Q: The target is a Mycobacteriaceae AMP-dependent synthetase/ligase domain-containing protein: MTGLLARPTSKASIGSVFQDRAGRFGDRVFVKFGEQQLTYREANAIANRYAAVLAARGVGPGDVVGIMLRNSPNTVLAMLAVVKCGAVAGMLNYHQWGEVLAHSLGLLDAKLLLTESDLVSAISESGGPAGEVLTVDDLERFAATAPAHNPASAAAVRAKDTAFYIFTSGTTGFPKPA

The starting design is a 76-residue minibinder: QHKFLYIYFEEVEDFGVVDPRIDFQELAVYLFKGILYEFLKEYRGKLSSEELKIIEENLKRMKKLAKEFEKRRRKR

A model of the two together, with the target as the first chain:
């Protein structure tokens, strides 16, 4: 598992840089996906709501949140929300199942796992340690009544904090960290 | 039937274009690379030489990972 370093200065982190951009360039498009688009302001507000939901479930500095999601705007927003909580986004392969998935989950040791509704059974059947499992649909539902303001935790991220874990897998066998 | 996920960073129009053939792990690499690039543009004059070296090494590592992912995609 390769740790990707988010190494801001004492005054900046990935979350705080994005928040600054959203304040300064809020009307500019940040994400496009088919007919969907989100401006920086819209993406920041949604990520803040997602971060509030995660924080209410105990996610904070030192925690790993697993992300087992397909390519979509929600994946980008979830990654931002996790780093805004001061936590680490652990990226999982949504094609994995069985022993391979269990191994990946064991390496992450996630507090909470964000996934798709149709992938929940693969996670439970793997037997791996997933923490609390939350679907992106649940996240959206809970976020509808969550605050959109920037969380204080985003400004508290330290220069040494890791923002992401990714797996480098070959074309065969178990995935391995790089 | 692939939908392209486009991610736009403030000063680079096509930086975050995500090919639908991209592994979700590549999405994390592109997002992080884009944010670090914007970080450097914002803070280059405000960083020590040591801080700059660390960030530039991370960007170099990210470029290497992106090339590795591209190679795997071409083999698929």
């Amino acid at each position: 598992m390769t740790g990707l370093l988010a190494r801001p200065t004492s005054k900046a982190s990935i979350g705080s840089v994005f928040q600054d951009r959203a304040g300064r360039f809020g009307d500019r498009v940040f994400v496009k996906f088919g007919e969907q688009q989100l401006t920086y302001r819209e993406a920041n507000a949604i990520a803040n709501r997602y971060a509030a939901v995660l924080a209410a479930r105990g996610v904070g500095p030192g925690d790993v949140v697993g992300i087992m999601l397909r390519n979509s705007p929600n994946t980008v927003l979830a990654m931002l929300a996790v780093v805004k909580c001061g936590a680490v986004a652990g990226m999982l392969n949504y094609h994995q199942w069985g022993e391979v998935l269990a191994h990946s989950l064991g390496l992450l040791d996630a507090k909470l796992l964000l996934t798709e509704s149709d992938l929940v059974s693969a996670i439970s059947e793997s037997g791996g340690p997933a923490g609390e499992v939350l679907t992106v649909d649940d996240l959206e539902r809970f976020a509808a009544t969550a605050p959109a303001h920037n969380p204080a935790s985003a400004a508290a991220v330290r220069a040494k904090d890791t923002a992401f874990y990714i797996f480098t897998s070959g074309t065969t066998g178990f995935p391995k960290p790089a | 039937q692939h939908k392209f996920l486009y991610i736009y960073f403030e000063e680079v129009e096509d930086f975050g274009v995500v090919d639908p053939r991209i592994d979700f792990q590549e999405l994390a690499v592109y997002l992080f690379k884009g944010i670090l690039y914007e970080f450097l543009k914002e803070y280059r004059g405000k960083l020590s030489s040591e801080e700059l070296k660390i960030i530039e090494e991370n960007l170099k590592r990210m470029k290497k990972l992106a090339k590795e992912f591209e190679k795997r995609r071409r083999k698929r």

Where do they meet?

A: The binder's strand pairs with the target's strand at Phe30 and Lys32. Its first helix covers a hydrophobic surface that includes target Ile14, Val76 and Met79, with target Arg21 and Arg24 at the rim. All structures and binding effects here are computed, not measured.

Q: Is the interaction likely to be reinforced by E10M+E38D?

A: No, it is predicted to stay as is, so the start remains the running best. In a binder loop, Met10 trades glutamate's salt bridge with target Arg28 for packing against Arg28 and Tyr40. On the first helix, the shorter Asp38 still pairs with target Arg21.

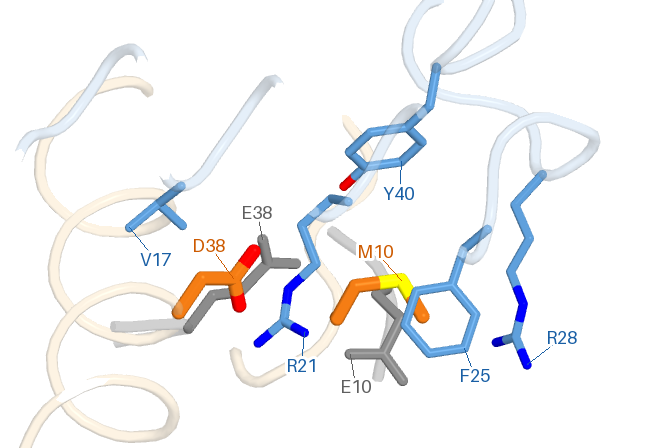
E10M+E38D near target Arg21, Phe25, Arg28 and Tyr40, with old side chains gray, new ones orange and target residues blue. Only one of the repeated predictions is pictured each time, with dashes for its possible hydrogen bonds; only those that persist from model to model count as bonds in the text.

Q: Is it true that I22K+N58F would leave binding unaffected?

A: Yes, essentially unaffected in the prediction, and neither swap is kept. Binder loop position 22 has no lasting contact either way. On the second helix, position 58 exchanges target Leu5 for Pro177.

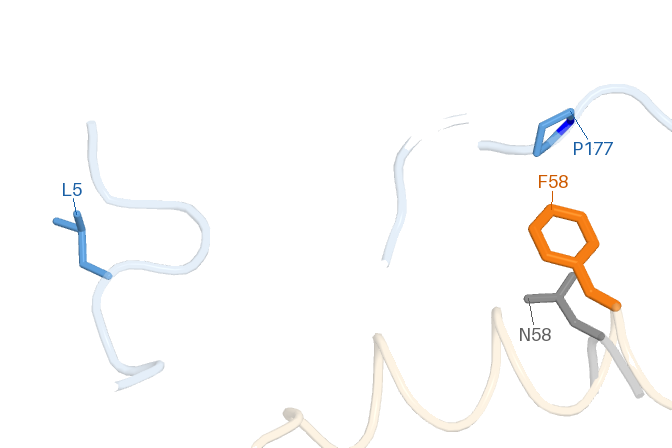
N58F with target Leu5 and Pro177.

Q: Is the I35L variant a stronger binder than the running best?

A: Yes, it is predicted to be stronger and becomes the running best. Both side chains rest against target Ile14 from the first helix, so the contacts don't explain the gain. Leucine branches farther from the backbone and may suit the helix better.

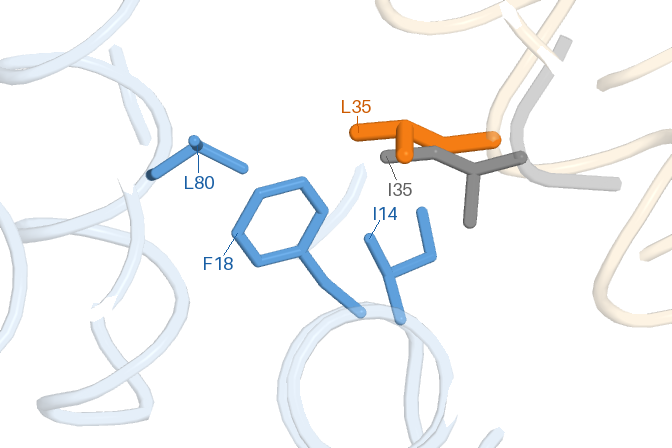
I35L with target Ile14, Phe18 and Leu80.

Q: L5Y+E38Q: keep or toss, binding-wise?

A: Toss; predicted binding worsens sharply. On the binder's strand, Tyr5 hydrogen-bonds to the backbone of target Ser72, while Gln38 reduces the salt bridge with target Arg21 to a hydrogen bond and packing. The binder also shifts position. Either the added bulk or the lost charge could be responsible.

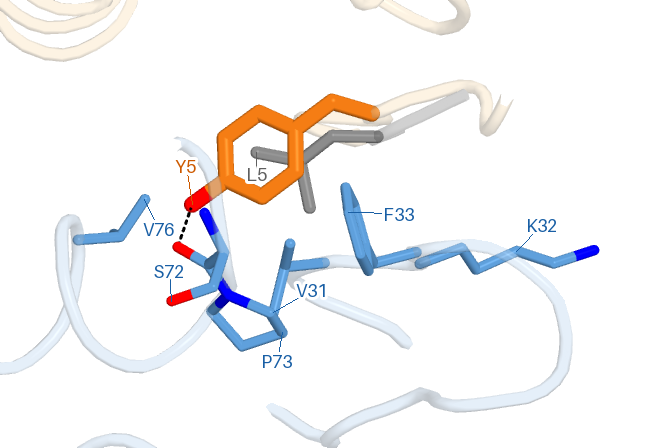
L5Y with target Val31, Phe33, Ser72 and Val76.

Q: Could P20V+L36N cost the binder some of its grip?

A: No, the modelled grip stays as before, as does the running best. Binder loop position 20 loses a backbone hydrogen bond to target Tyr94. On the first helix, polar Asn36 gives up most of leucine's contact with target Ile14 and Phe164. Binder Met62 now meets that phenylalanine, perhaps compensating.

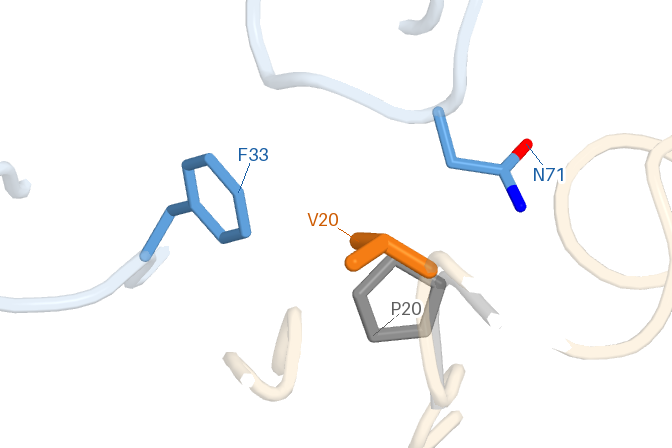
P20V with target Phe33 and Asn71.

Q: Is I7A+Y43H likely to reinforce the interaction?

A: No, it is predicted to undermine it severely, and the binder can no longer be placed reliably. Ile7 on the strand had covered target Phe30, and Tyr43 on the first helix had covered target Ala12 and Val17. Shrinking both may remove too much packing.

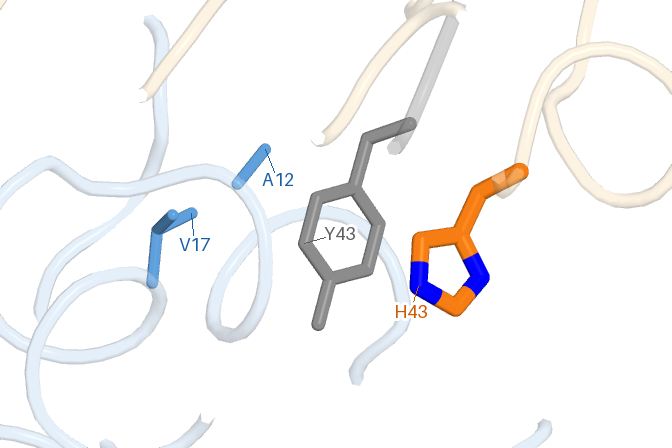
Y43H with target Ala12 and Val17.

Q: Would E10V+F24P+I55V leave binding unaffected?

A: No, predicted binding rises, and all three swaps carry forward. Binder Val10 nestles against target Arg21, Phe25 and Tyr40, where glutamate had only glancing contact in the running best. Binder Pro24 keeps target Asn93 and Tyr94 but releases Met91 and Leu92, and binder position 55 still only grazes target Ala159.

The binder shifts, its Ile22 and Asp23 gaining hydrogen bonds to target Asn71 and Asn93. Proline often suits the start of a helix and may help seat this stretch, but no swap can be credited alone.

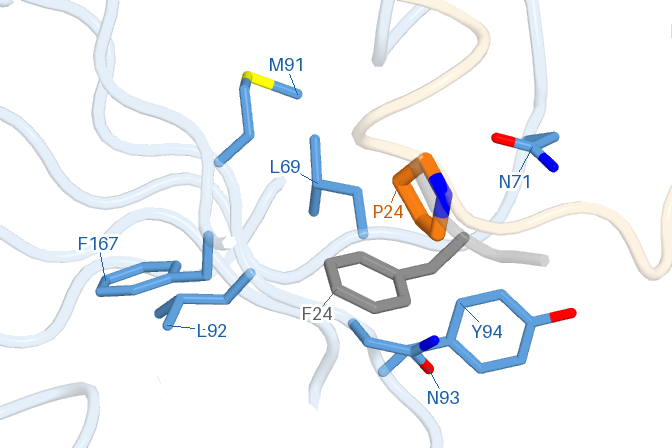
F24P with target Asn71, Met91, Leu92, Asn93 and Tyr94.

Q: Is the F39I+E51D variant a stronger binder than the running best?

A: Yes, it is computed to be stronger and takes over. On the first helix, Ile39 keeps target Ala12 and Val17 and exchanges Lys11 for Ser13. On the second, Asp51 lies against target Leu5 and Ala159, whereas glutamate only brushed target Thr9. Smaller side chains may let both helices settle closer.

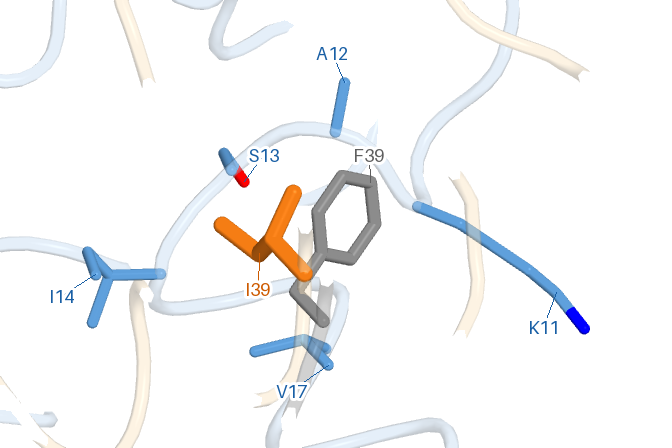
F39I with target Lys11, Ala12, Ser13 and Val17.

Q: L35I+E42D: keep or toss?

A: Toss; modelled binding worsens. Binder Ile35 still touches target Ile14 and Val17, and Asp42, on the same helix, still pairs with target Arg21 and Arg24, though some packing is lost elsewhere. Since I35L helped alone, its reversal is the likelier cause.

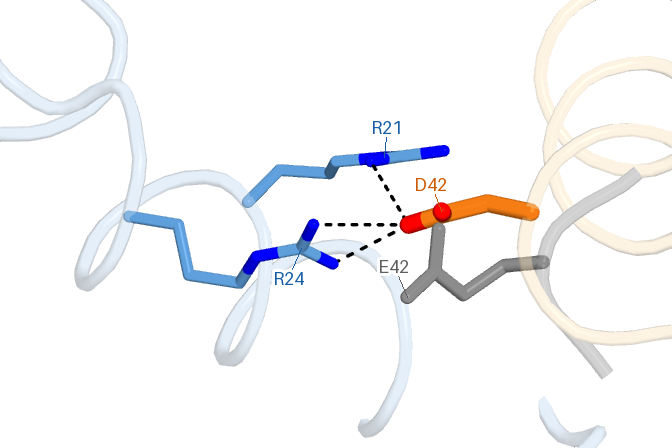
E42D with target Arg21 and Arg24.

Q: Could Y6I loosen the binder's grip?

A: No, the predicted grip holds steady, and the running best keeps Tyr6. Isoleucine loses the ring's packing against target Lys32 but preserves the backbone hydrogen bond to it. Strand pairing seems to matter more here than the ring.

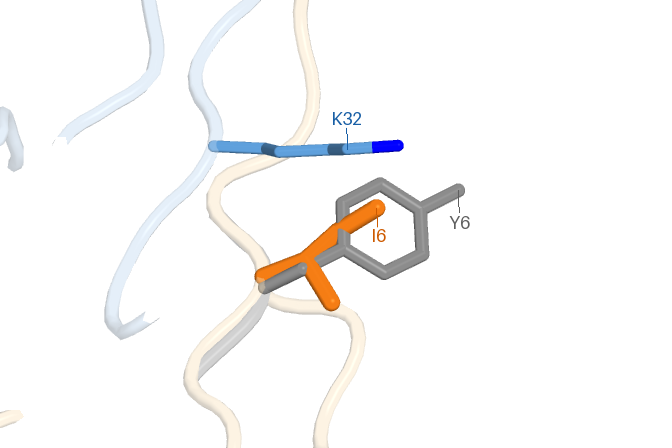
Y6I with target Lys32.

Q: Is the interaction likely to be reinforced by E42D+L47F?

A: No, it is expected to stay level, so neither swap is adopted. In the loop between the binder's helices, Phe47 reaches beyond target Ala12 to Ser13, Val17 and Ala159. Binder Asp42, however, loses the salt bridge with target Arg24. Gain and loss may cancel.

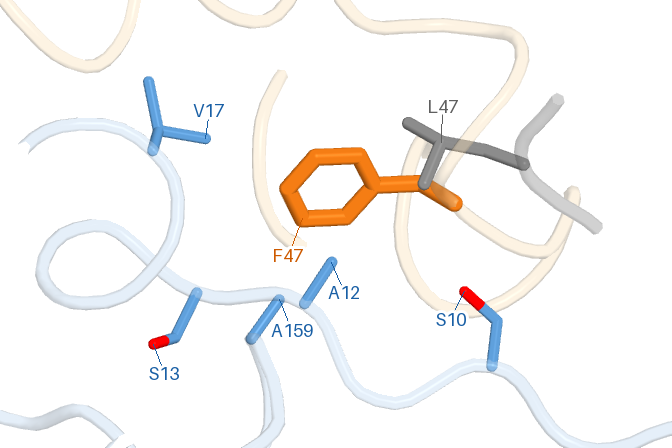
L47F with target Ala12, Ser13, Val17 and Ala159.

Q: Is it true that Y8N+Y43F would leave binding unaffected?

A: No, computed binding rises, making this the running best. On the binder's strand, Asn8 sheds tyrosine's packing but keeps the backbone bonds to target Phe30 and Tyr40 and adds a hydrogen bond to target Arg28. Binder Phe43 touches target Lys11 and Val17 as tyrosine did, so the hydroxyl looks dispensable. Either swap could supply the gain.

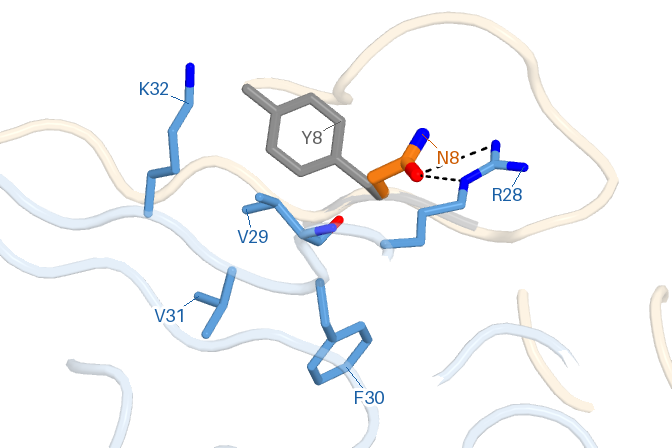
Y8N with target Arg28, Val29, Phe30 and Lys32.

Q: Does the K3M+F15E+D23L variant bind more strongly than the running best?

A: No, it is predicted to be weaker and is dropped. All three swaps sit in binder loops. Met3 keeps target Phe33 but loses Gly34, Glu15 replaces packing against target Val29 and Lys32 with a salt bridge to that lysine, and Leu23 forfeits the hydrogen bond to target Asn93. The new charge pair apparently doesn't cover the losses.

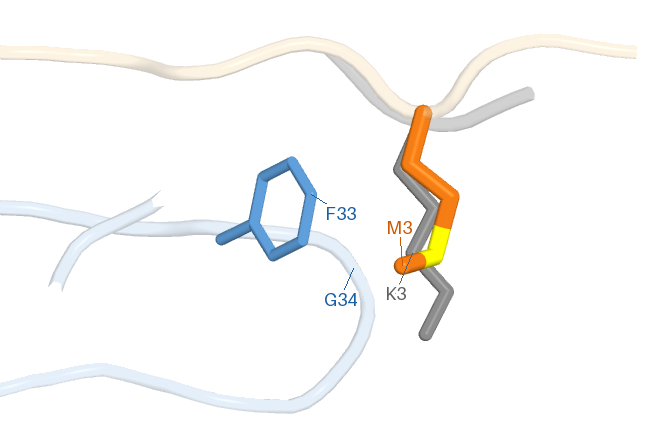
K3M with target Phe33 and Gly34.

Q: E13R+L27Y+F43L: keep or toss, binding-wise?

A: Toss; predicted binding worsens greatly, with no trustworthy bound arrangement. On the first helix, Leu27 had fitted among target Asn71, Thr75, Val76 and Met79, where tyrosine may be too large. Binder Arg13 could also repel target Arg28, and binder Leu43 may cover target Lys11 and Val17 less well than a ring.

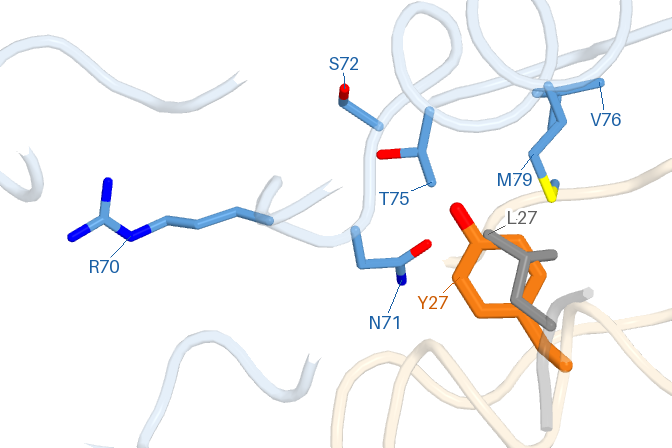
L27Y with target Asn71, Thr75, Val76 and Met79.

Q: Could F9V+L35F cost the binder some of its grip?

A: Yes, the modelled grip loosens a great deal, so both are discarded. In the binder's loop, Val9 loses the backbone hydrogen bond to target Arg28, and neighbouring binder Val10 lets go of target Phe25 and Tyr40. Binder Phe35 reaches target Phe18 and Leu80 but leaves Val17. The loosened loop and the bulkier ring may both contribute.

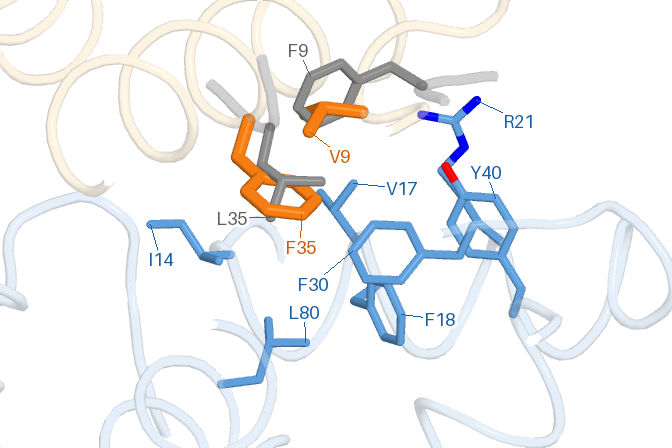
F9V+L35F with target Ile14, Phe18, Arg21, Tyr40 and Leu80.

Q: Is V10Q+L35F likely to reinforce the interaction?

A: No, it is expected to undermine it, and the running best stands. Binder Gln10 only skims target Arg21, Phe25 and Tyr40, losing valine's packing and backbone bonds. Binder Phe35 again reaches target Phe18 and Leu80, while binder Leu27 comes off target Val76 and Met79. The ring may prop the helix up, though its effect isn't isolated.

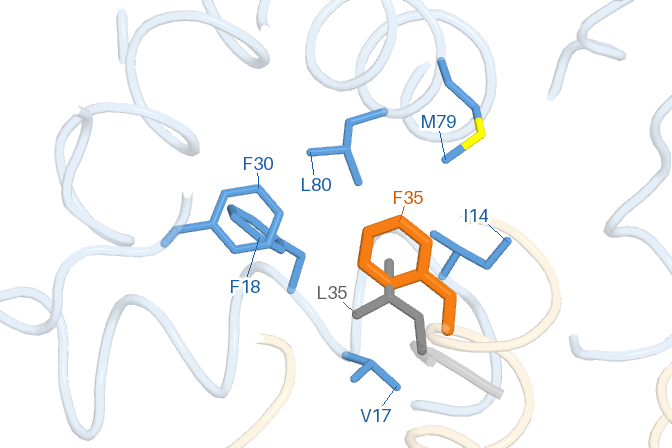
L35F with target Ile14, Val17, Phe18, Met79 and Leu80.

Q: Would V10E+V12Q+D23H leave binding unaffected?

A: No, predicted binding drops steeply, and none is kept. Binder Glu10 gains a salt bridge with target Arg28 but loses Tyr40, and the backbone bonds from binder positions 10 and 12 to that arginine disappear. Binder His23 still hydrogen-bonds to target Asn93, which points toward the loop after the strand as the trouble.

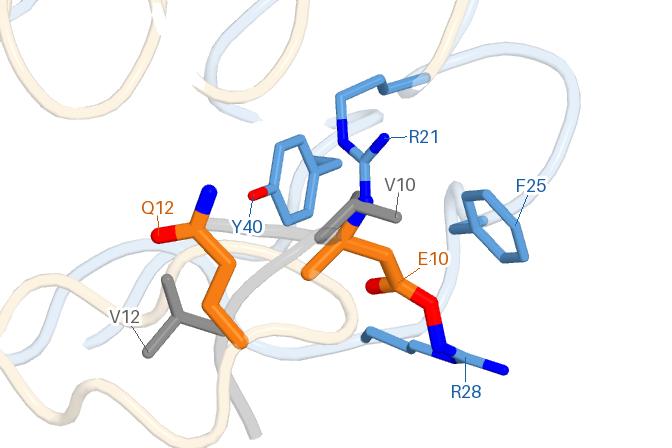
V10E+V12Q with target Arg21, Phe25, Arg28 and Tyr40.

Q: Which design comes out best overall?

A: The one carrying Y8N+E10V+F24P+I35L+F39I+Y43F+E51D+I55V. It is predicted to bind far better than the start, with a confidently modelled interface.

Its sequence is: QHKFLYINFVEVEDFGVVDPRIDPQELAVYLFKGLLYEILKEFRGKLSSEDLKIVEENLKRMKKLAKEFEKRRRKR

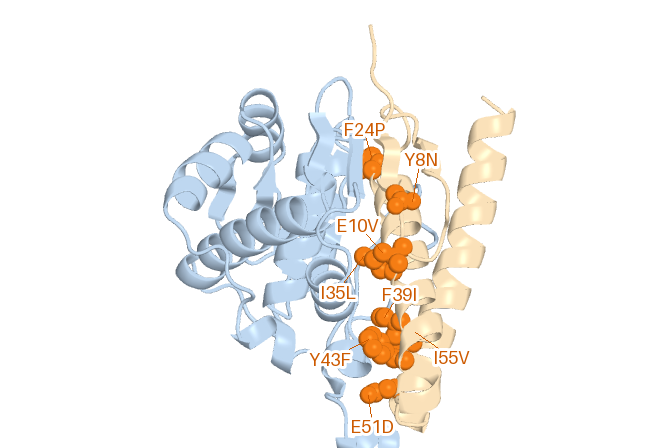
The final complex, with the target pale blue, the binder pale orange and side chains that differ from the start as orange spheres.

Q: What does this target want from a binder?

A: The predictions favor a strand whose backbone pairs with target Phe30 and Lys32, with hydrophobic Leu5 and Ile7 on the binder packing alongside. Binder positions 6 and 8 can do without rings. The following loop does best with compact Val10 against target Phe25 and Tyr40, and backbone bonds to target Arg28. Met10 brings no evident gain, so hydrophobicity alone seems insufficient.

Along the binder's first helix, they favor Pro24 at the start, medium-sized hydrophobic Leu27, Leu35 and Ile39, and aromatic Phe43. At the edges, binder Asp23 hydrogen-bonds to target Asn93, and binder Glu38 and Glu42 face the target's arginines. Only Leu35 shows a benefit in isolation; the other preferences are inferred from combined swaps.

The predictions disfavor variants that put aromatic bulk at binder positions 5, 27 or 35, shrink positions 7 and 43 together, or break the backbone bonds of the loop from 9 to 12, even in exchange for a salt bridge.